Designing a minibinder against a Flavobacterium STAS domain

How does a small helical protein take hold of a surface that mixes oily side chains, exposed backbone and charge? Covering the oily parts releases water, but each polar group buried along the way needs a new partner. Our target, a STAS domain-containing protein from Flavobacterium, poses this problem across its strands and the loops and helices around them.

The target sequence: MAIQITYNGGVYEINGLLNSQNGESLKNHFETLMIHSNAMVLSLNKVLDIDCNAANILSDLHKKADLCDILFYIIGRENKKVQELFNVLNYHDILL

The starting binder, 92 residues long: NKRKLSDKDVQALINAFMAQSSLDYVGKYMAAIIKRIPKKEIDFEALAKILNKLKKKYSLDELIGKIKEYIGDDDEEAKEVLEELKKLLEKN

The predicted pose of the binder on its target:
Amino acid sequence: MAIQITYNGGVYEINGLLNSQNGESLKNHFETLMIHSNAMVLSLNKVLDIDCNAANILSDLHKKADLCDILFYIIGRENKKVQELFNVLNYHDILL
Amino acid sequence: NKRKLSDKDVQALINAFMAQSSLDYVGKYMAAIIKRIPKKEIDFEALAKILNKLKKKYSLDELIGKIKEYIGDDDEEAKEVLEELKKLLEKN
């Protein structure tokens, strides 16, 4: 497991390698946190690498937040690997 | 009791918007918030606080103008929300 989550100024910063193995656990974690918040912000700017499965998992999390009327934003446009992958997958509307 | 933004929620949104590289994205995402939340559920004081922080980077006219651009002409409820926010920001 090669990710670390830090909480800084209201933003959950994801560090490390984000893949399908840890992406599902991350999704379950944030789904639990959504019960207690009306807004949530994740940052992928410090993610070292991300694969398609993890991106799909984050898209599913975003859809879940929309269904629960939670303002959910993912910061990642300054991370070239995230931006390129989300653009290829047509997920660029999710990124801030 | 719905859509009330805590101080933690407000700070998270401030940080997200201040990190944006352009006014265009700020306007797009602020407009999305305004259009998504029914007017009666909107936390106007929280949104005004966010916009007041953004005034460190942009003038009020720039912010309102860009948000209005993304709201469009066909969403009367969103235009009413933006006008009320503008009034709150002008009083401060």

All structures and binding changes here come from a computer model, and none is measured at the bench. Each candidate is compared with the template, the best design so far, and its substitutions are kept only if it does better.

1. How is the predicted favourability of binding affected by R to F at position 3, in the binder's opening loop, and R to H at position 36, in helix 2? The starting design has no reliable placement on the target, so neither arginine has a known partner. Favourability goes down. The candidate's placement is uncertain too, leaving no contacts to explain why.

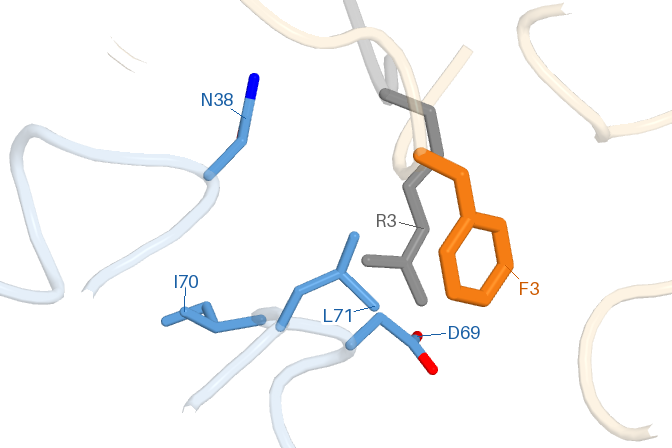
R to F at binder position 3, near target N38, D69 and L71, with the old side chain gray, the new one orange and target residues blue. Here and below, any dashes link polar atoms that lie close in one sampled model; the text goes by what most predictions agree on, which may be fewer bonds.

2. Would D to E at position 9, a helix 1 residue with no assignable partner, make predicted binding weaker or stronger? Stronger, most likely, and this becomes the template. Binder E9 hydrogen bonds to the backbone of target N38 and rests against target N38 and A39. The charge is unchanged, so the extra methylene probably supplies the reach needed to meet this loop.

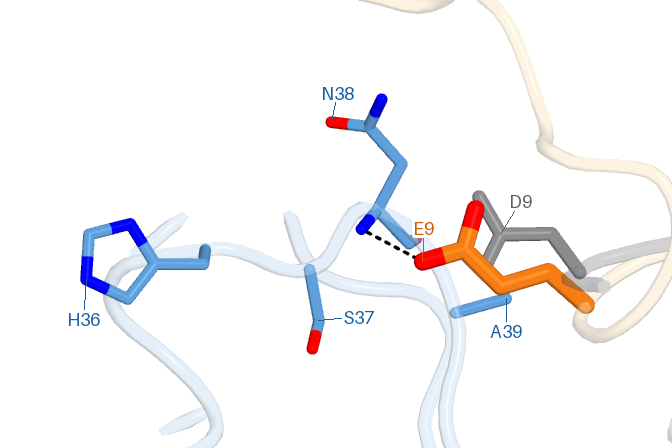
D to E at binder position 9, beside target H36, S37, N38 and A39.

3. Is affinity likely to be gained or lost with A to G at position 12, where the helix 1 alanine lies against target G10 and V41? A gain is predicted, and the glycine is kept. Binder G12 forms a backbone-to-backbone hydrogen bond with target G9, although binder Y29 loses its bond to the backbone of target L95. Glycine usually costs a helix stability, but removing the methyl plausibly lets the two main chains meet.

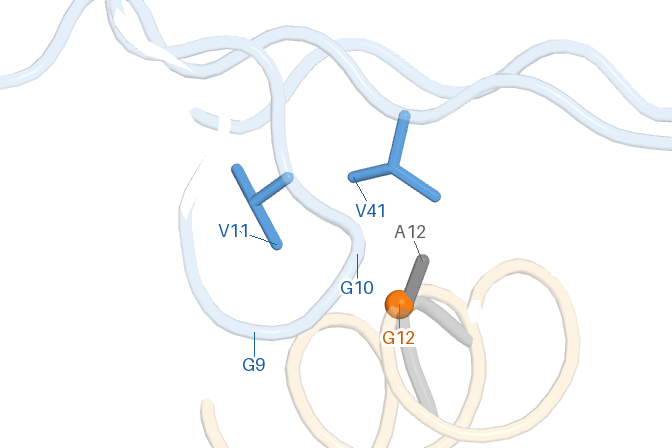
A to G at binder position 12, with target G9, G10, V11 and V41.

4. Do L to I at position 13 and R to Y at position 36 make a better or a worse binder? The leucine, in helix 1, touches target A39 and Y73, and the arginine forms a salt bridge with target D66. A worse binder, the model says. Isoleucine retains only target Y73, and tyrosine finds no steady partner. Either the altered branching or the missing positive charge could be responsible.

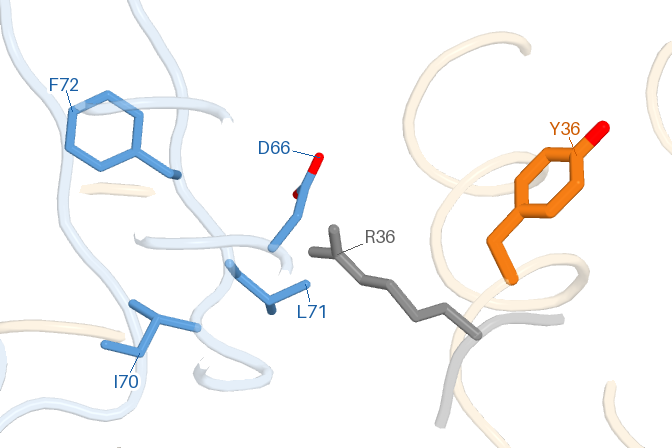
R to Y at binder position 36, near target D66, I70, L71 and F72.

5. How do R to F at position 3 and A to T at position 19 alter recognition? The arginine lies against target D69 and bonds to its backbone, while the alanine, in helix 1, has no lasting contact. Predicted recognition improves, and both substitutions join the template. Binder F3 settles on target N38 and L71, binder F17 picks up target Y73, and the threonine stays unengaged. Added nonpolar burial is a reasonable explanation, though neither substitution is tested alone.

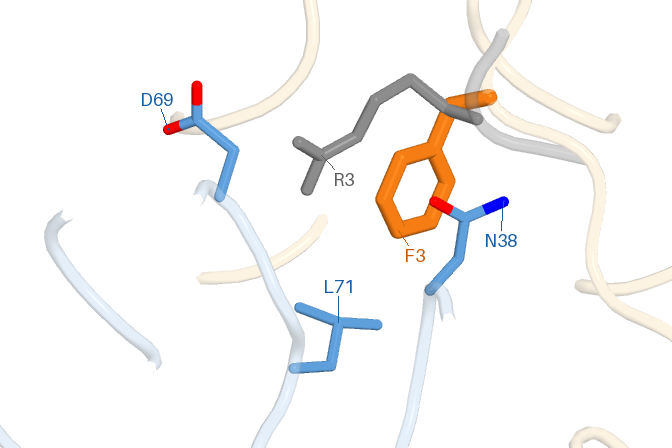
R to F at binder position 3, with target N38, D69 and L71.

6. Do F to G at position 3 and E to W at position 9 tighten or loosen the modelled complex? The phenylalanine covers target N38 and L71, and the glutamate touches target N38 and A39, bonding to the former's backbone. They loosen it greatly, and no dependable arrangement remains. Stripping away one ring while putting another in place of a hydrogen bond acceptor probably disturbs two neighbouring holds at once.

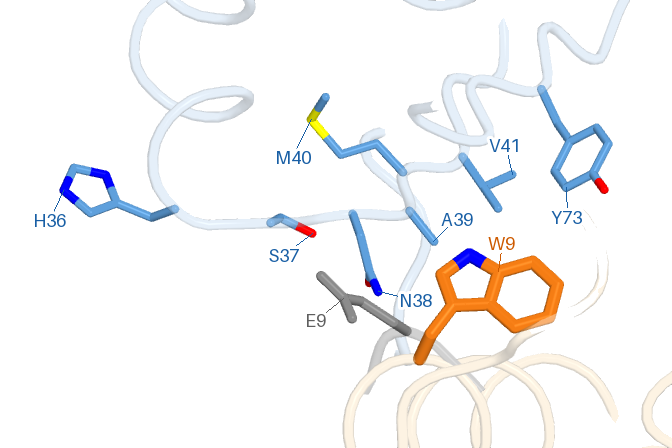
E to W at binder position 9, among target S37, N38, A39, V41 and Y73.

7. What happens to the computed favourability of binding with L to S at position 5 and G to N at position 12? The loop leucine leans on target N38, and the glycine bonds to target G9. It falls sharply, and the model cannot place the binder with confidence. Asparagine may crowd the meeting of the backbones, and serine offers less packing surface than leucine.

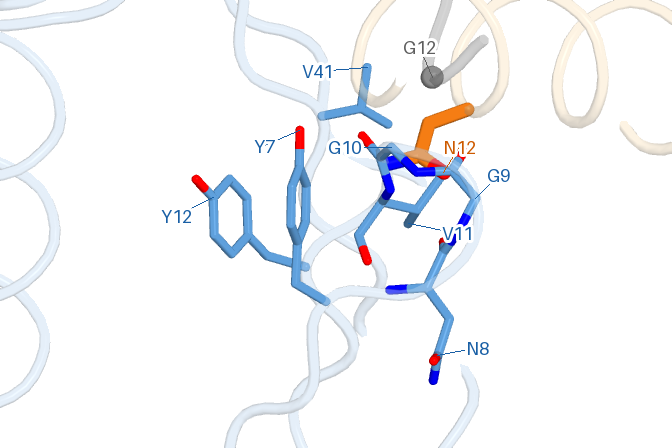
G to N at binder position 12, overlaid on the earlier design's pose, with target G9, G10 and V41.

8. Would K to N at position 8, where the helix 1 lysine rests on target Y7, weaken or strengthen binding? Probably neither, as the predictions are roughly equal, and the template keeps its lysine. Asparagine touches the same ring, suggesting that this contact needs neither a long chain nor a positive charge.

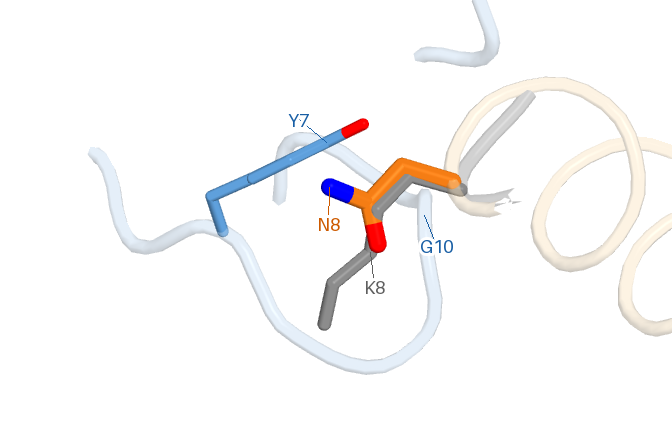
K to N at binder position 8, beside target Y7 and G10.

9. Should we expect affinity to rise or fall with K to I at position 4 and F to H at position 17? The loop lysine bonds through its backbone to target N38, and the helix 1 phenylalanine meets target Y73. A large fall is predicted, with no trustworthy pose to inspect. Branched isoleucine might reshape the loop, or the more polar histidine might sit poorly among nonpolar neighbours.

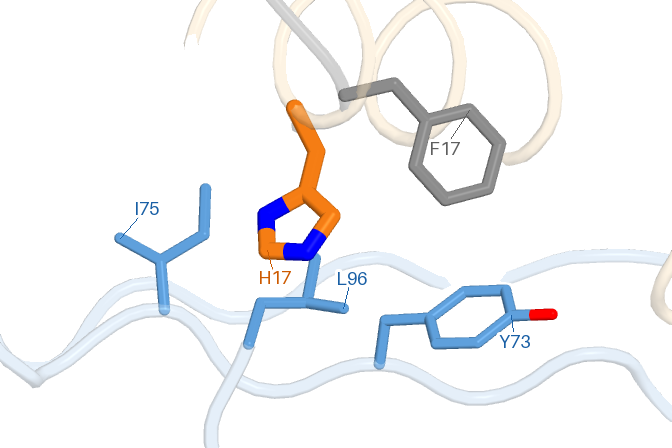
F to H at binder position 17, overlaid on the earlier design's pose, with target Y73, I75 and L96.

10. Is the binder better or worse for G to A at position 12 and Y to M at position 29? The glycine bonds to target G9, and the helix 2 tyrosine lies on target Y73 and L96. Worse, by prediction. Methionine keeps both partners, and binder E9 gains a bond to the backbone of target A39, but alanine trades the glycine's bond for contact with target G10 and V41. That reverses candidate 3, making the methyl the likelier cause.

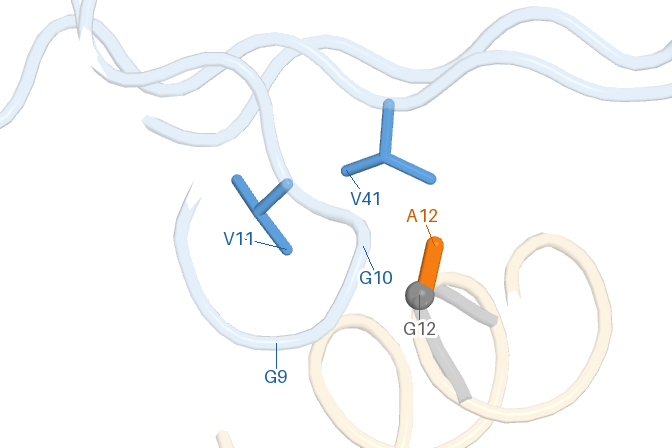
G to A at binder position 12, with target G9, G10, V11 and V41.

11. How does recognition respond to E to K at position 9, L to M at position 13 and R to A at position 36? On the target, the glutamate engages N38 and A39, the leucine touches A39 and Y73, and the arginine pairs with D66, touches D69 and bonds to the backbones of D66 and I70. Modelled recognition worsens markedly, and the placement becomes unreliable. Reversing one charge and deleting another plausibly undoes two polar attachments, though methionine may contribute.

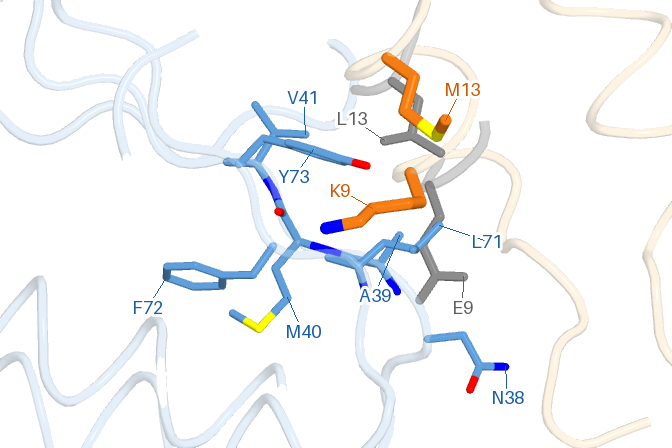
E to K at binder position 9 and L to M at position 13, overlaid on the earlier design's pose, with target N38, A39, L71 and Y73.

12. Is the modelled complex tighter or looser with F to L at position 17 and Q to M at position 20? The phenylalanine contacts target Y73, while the glutamine, in the loop after helix 1, touches target L96 and bonds to its backbone. Neither, so the template stands. Leucine has no steady partner, methionine touches target L96 without the bond, and binder A16 leaves target I75. Apparently neither the ring nor that hydrogen bond is essential when these nonpolar residues take over.

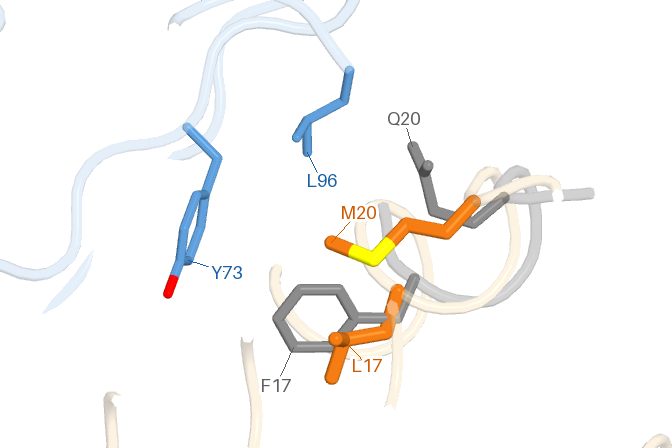
Q to M at binder position 20 and F to L at position 17, with target Y73 and L96.

13. How is predicted favourability affected by K to N at position 8 together with Y to Q at position 25? The lysine rests on target Y7, and the helix 2 tyrosine only grazes target R77. It goes up, and both are carried forward. The new residues keep those same contacts, while binder Q20 gains target I75 and binder R36 loses its bond to target I70. Since the asparagine alone is neutral in candidate 8, the glutamine or the combination seems responsible, for reasons the contacts leave unclear.

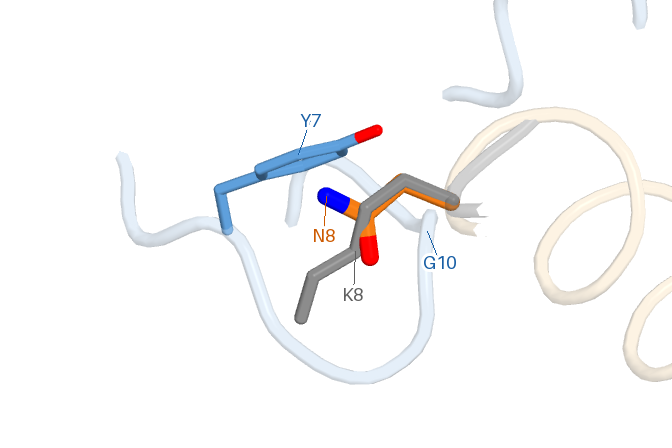
K to N at binder position 8, with target Y7 and G10.

14. Would Q to H at position 25 and I to Y at position 33 give weaker or stronger binding? Both sit in helix 2, the glutamine brushing target R77 and the isoleucine meeting target L71. Much weaker, the model predicts. Histidine now reaches target L96 and tyrosine still meets target L71, so the contacts do not explain the drop. Perhaps the larger tyrosine fits badly, but its effect is not isolated.

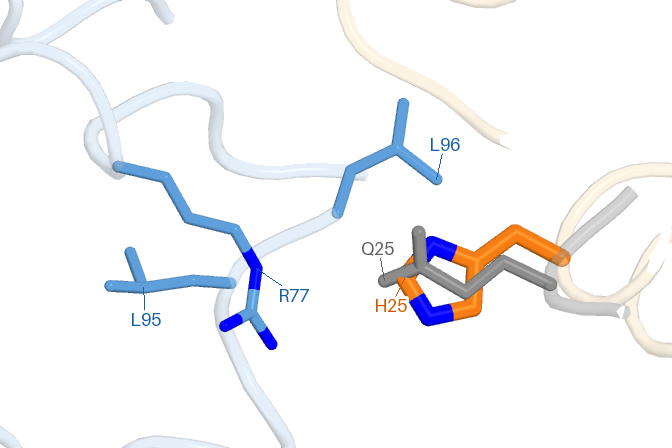
Q to H at binder position 25, near target R77, L95 and L96.

15. Is affinity gained or lost with G to Q at position 12, N to M at position 15 and Q to S at position 20? The glycine and asparagine, a helical turn apart, both bond to the backbone of target G9, and binder Q20 touches target I75 and L96. A heavy loss is expected, with no clear docking arrangement. A side chain at position 12 probably obstructs the target loop, and methionine cannot replace the amide's hydrogen bond.

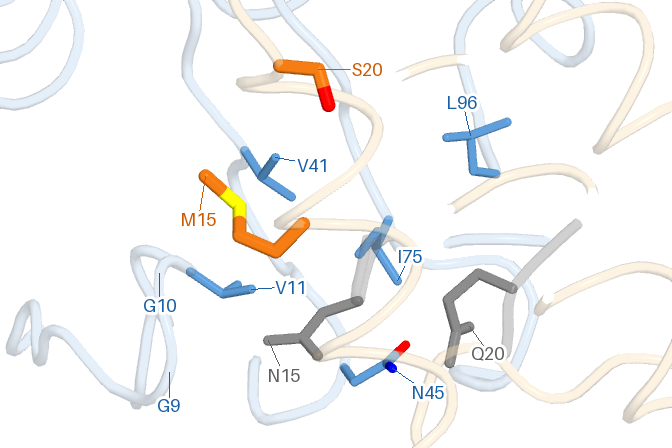
N to M at binder position 15 and Q to S at position 20, with target G9, G10, I75 and L96.

16. Do Q to S at position 20 and S to L at position 21 yield a better or a worse binder? In this loop, the glutamine lies against target I75 and L96, and the serine just skims the latter. Neither, as predicted binding stays comparable, and the template is retained. The new serine grazes target E78 and the leucine grazes target L96. This tolerance suggests that candidate 15 suffers mainly at position 12 or 15.

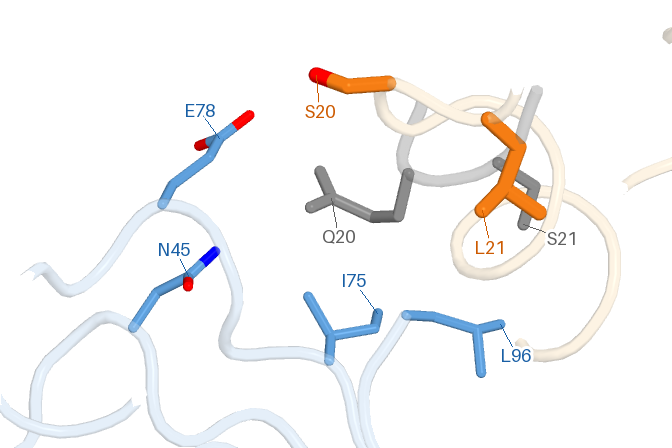
Q to S at binder position 20 and S to L at position 21, with target N45, I75, E78 and L96.

17. What do E to D at position 9 and Y to R at position 29 do to recognition? The glutamate bonds to the backbone of target N38 and touches target A39, while the tyrosine covers target Y73 and L96. Predicted recognition worsens severely, and the binder has no settled position. As in the starting design, aspartate may be too short for the target loop, although this pair alone cannot clear the arginine.

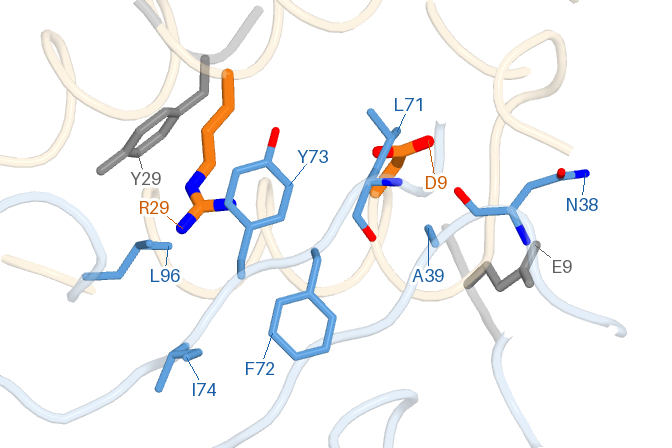
E to D at binder position 9 and Y to R at position 29, overlaid on the earlier design's pose, with target N38, A39, Y73 and L96.

18. Do L to A at position 23, Y to R at position 29 and K to A at position 39 tighten or loosen the modelled complex? The tyrosine touches target Y73 and L96, whereas the helix 2 leucine and loop lysine have no steady partners. They tighten it, and all three enter the template. Neither alanine engages the target, arginine keeps target L96 but nears the like charge of target R77, and binder T19 replaces binder Q20 against target I75. These contacts do not explain the gain, but the result points to aspartate as the main trouble in candidate 17.

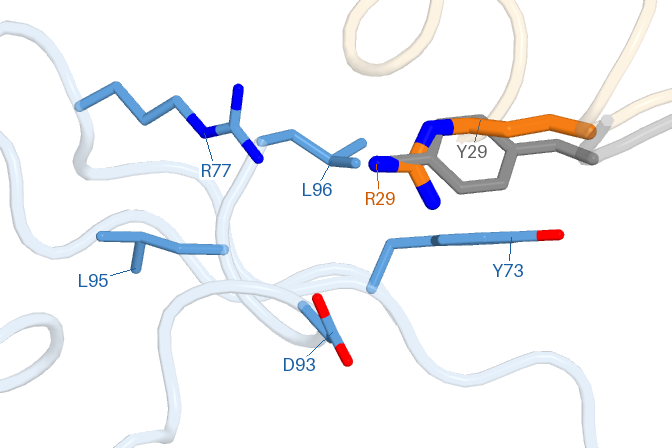
Y to R at binder position 29, with target Y73, R77, D93 and L96.

19. How does computed favourability change with K to L at position 2 and R to K at position 36? The loop lysine lightly touches target N38, and the arginine lies on target D66, bonds to its backbone and forms a salt bridge with target D69. It drops steeply. The binder adopts a different pose, in which neither new residue holds a steady contact. Lysine preserves the charge but lacks arginine's broad array of hydrogen bond donors, a plausible cause, although the leucine may share the blame.

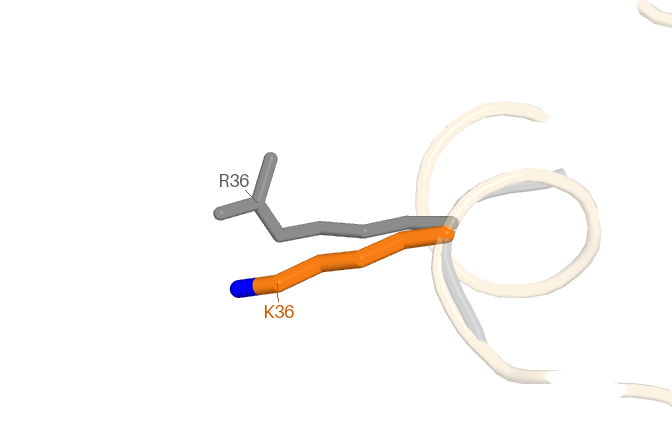
R to K at binder position 36, with the old binder laid onto the new pose and no target residue close enough to draw.

The best design overall is candidate 18, predicted to bind far better than the start and modelled with a confident interface. It accumulates F3, N8, E9, G12, T19, A23, Q25, R29 and A39.

Its sequence: NKFKLSDNEVQGLINAFMTQSSADQVGKRMAAIIKRIPAKEIDFEALAKILNKLKKKYSLDELIGKIKEYIGDDDEEAKEVLEELKKLLEKN

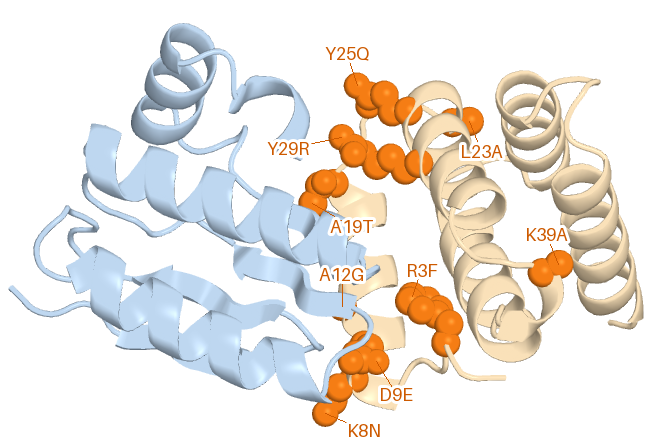
The whole final complex, with the target pale blue, the binder pale orange and side chains that differ from the start as orange spheres.

So what does this target want? The predictions favor a helix that meets the backbone of its loops. The clearest evidence is for glutamate at binder position 9, long enough to reach target N38, and glycine at position 12, small enough to approach target G9, where binder N15 adds a hydrogen bond.

Around these, on evidence from combined substitutions, the predictions favor nonpolar side chains: binder F3 and I33 on target L71, and binder L13 and F17 on target Y73. They also favor arginine at position 36, facing the acidic target D66 and D69. Binder positions 8, 20 and 21 appear more forgiving, and position 29 can carry tyrosine or arginine. What they disfavor is a shorter, bulkier or positive residue at position 9, a side chain at position 12, or a replacement for binder R36, since every candidate making such a change is predicted to bind less well.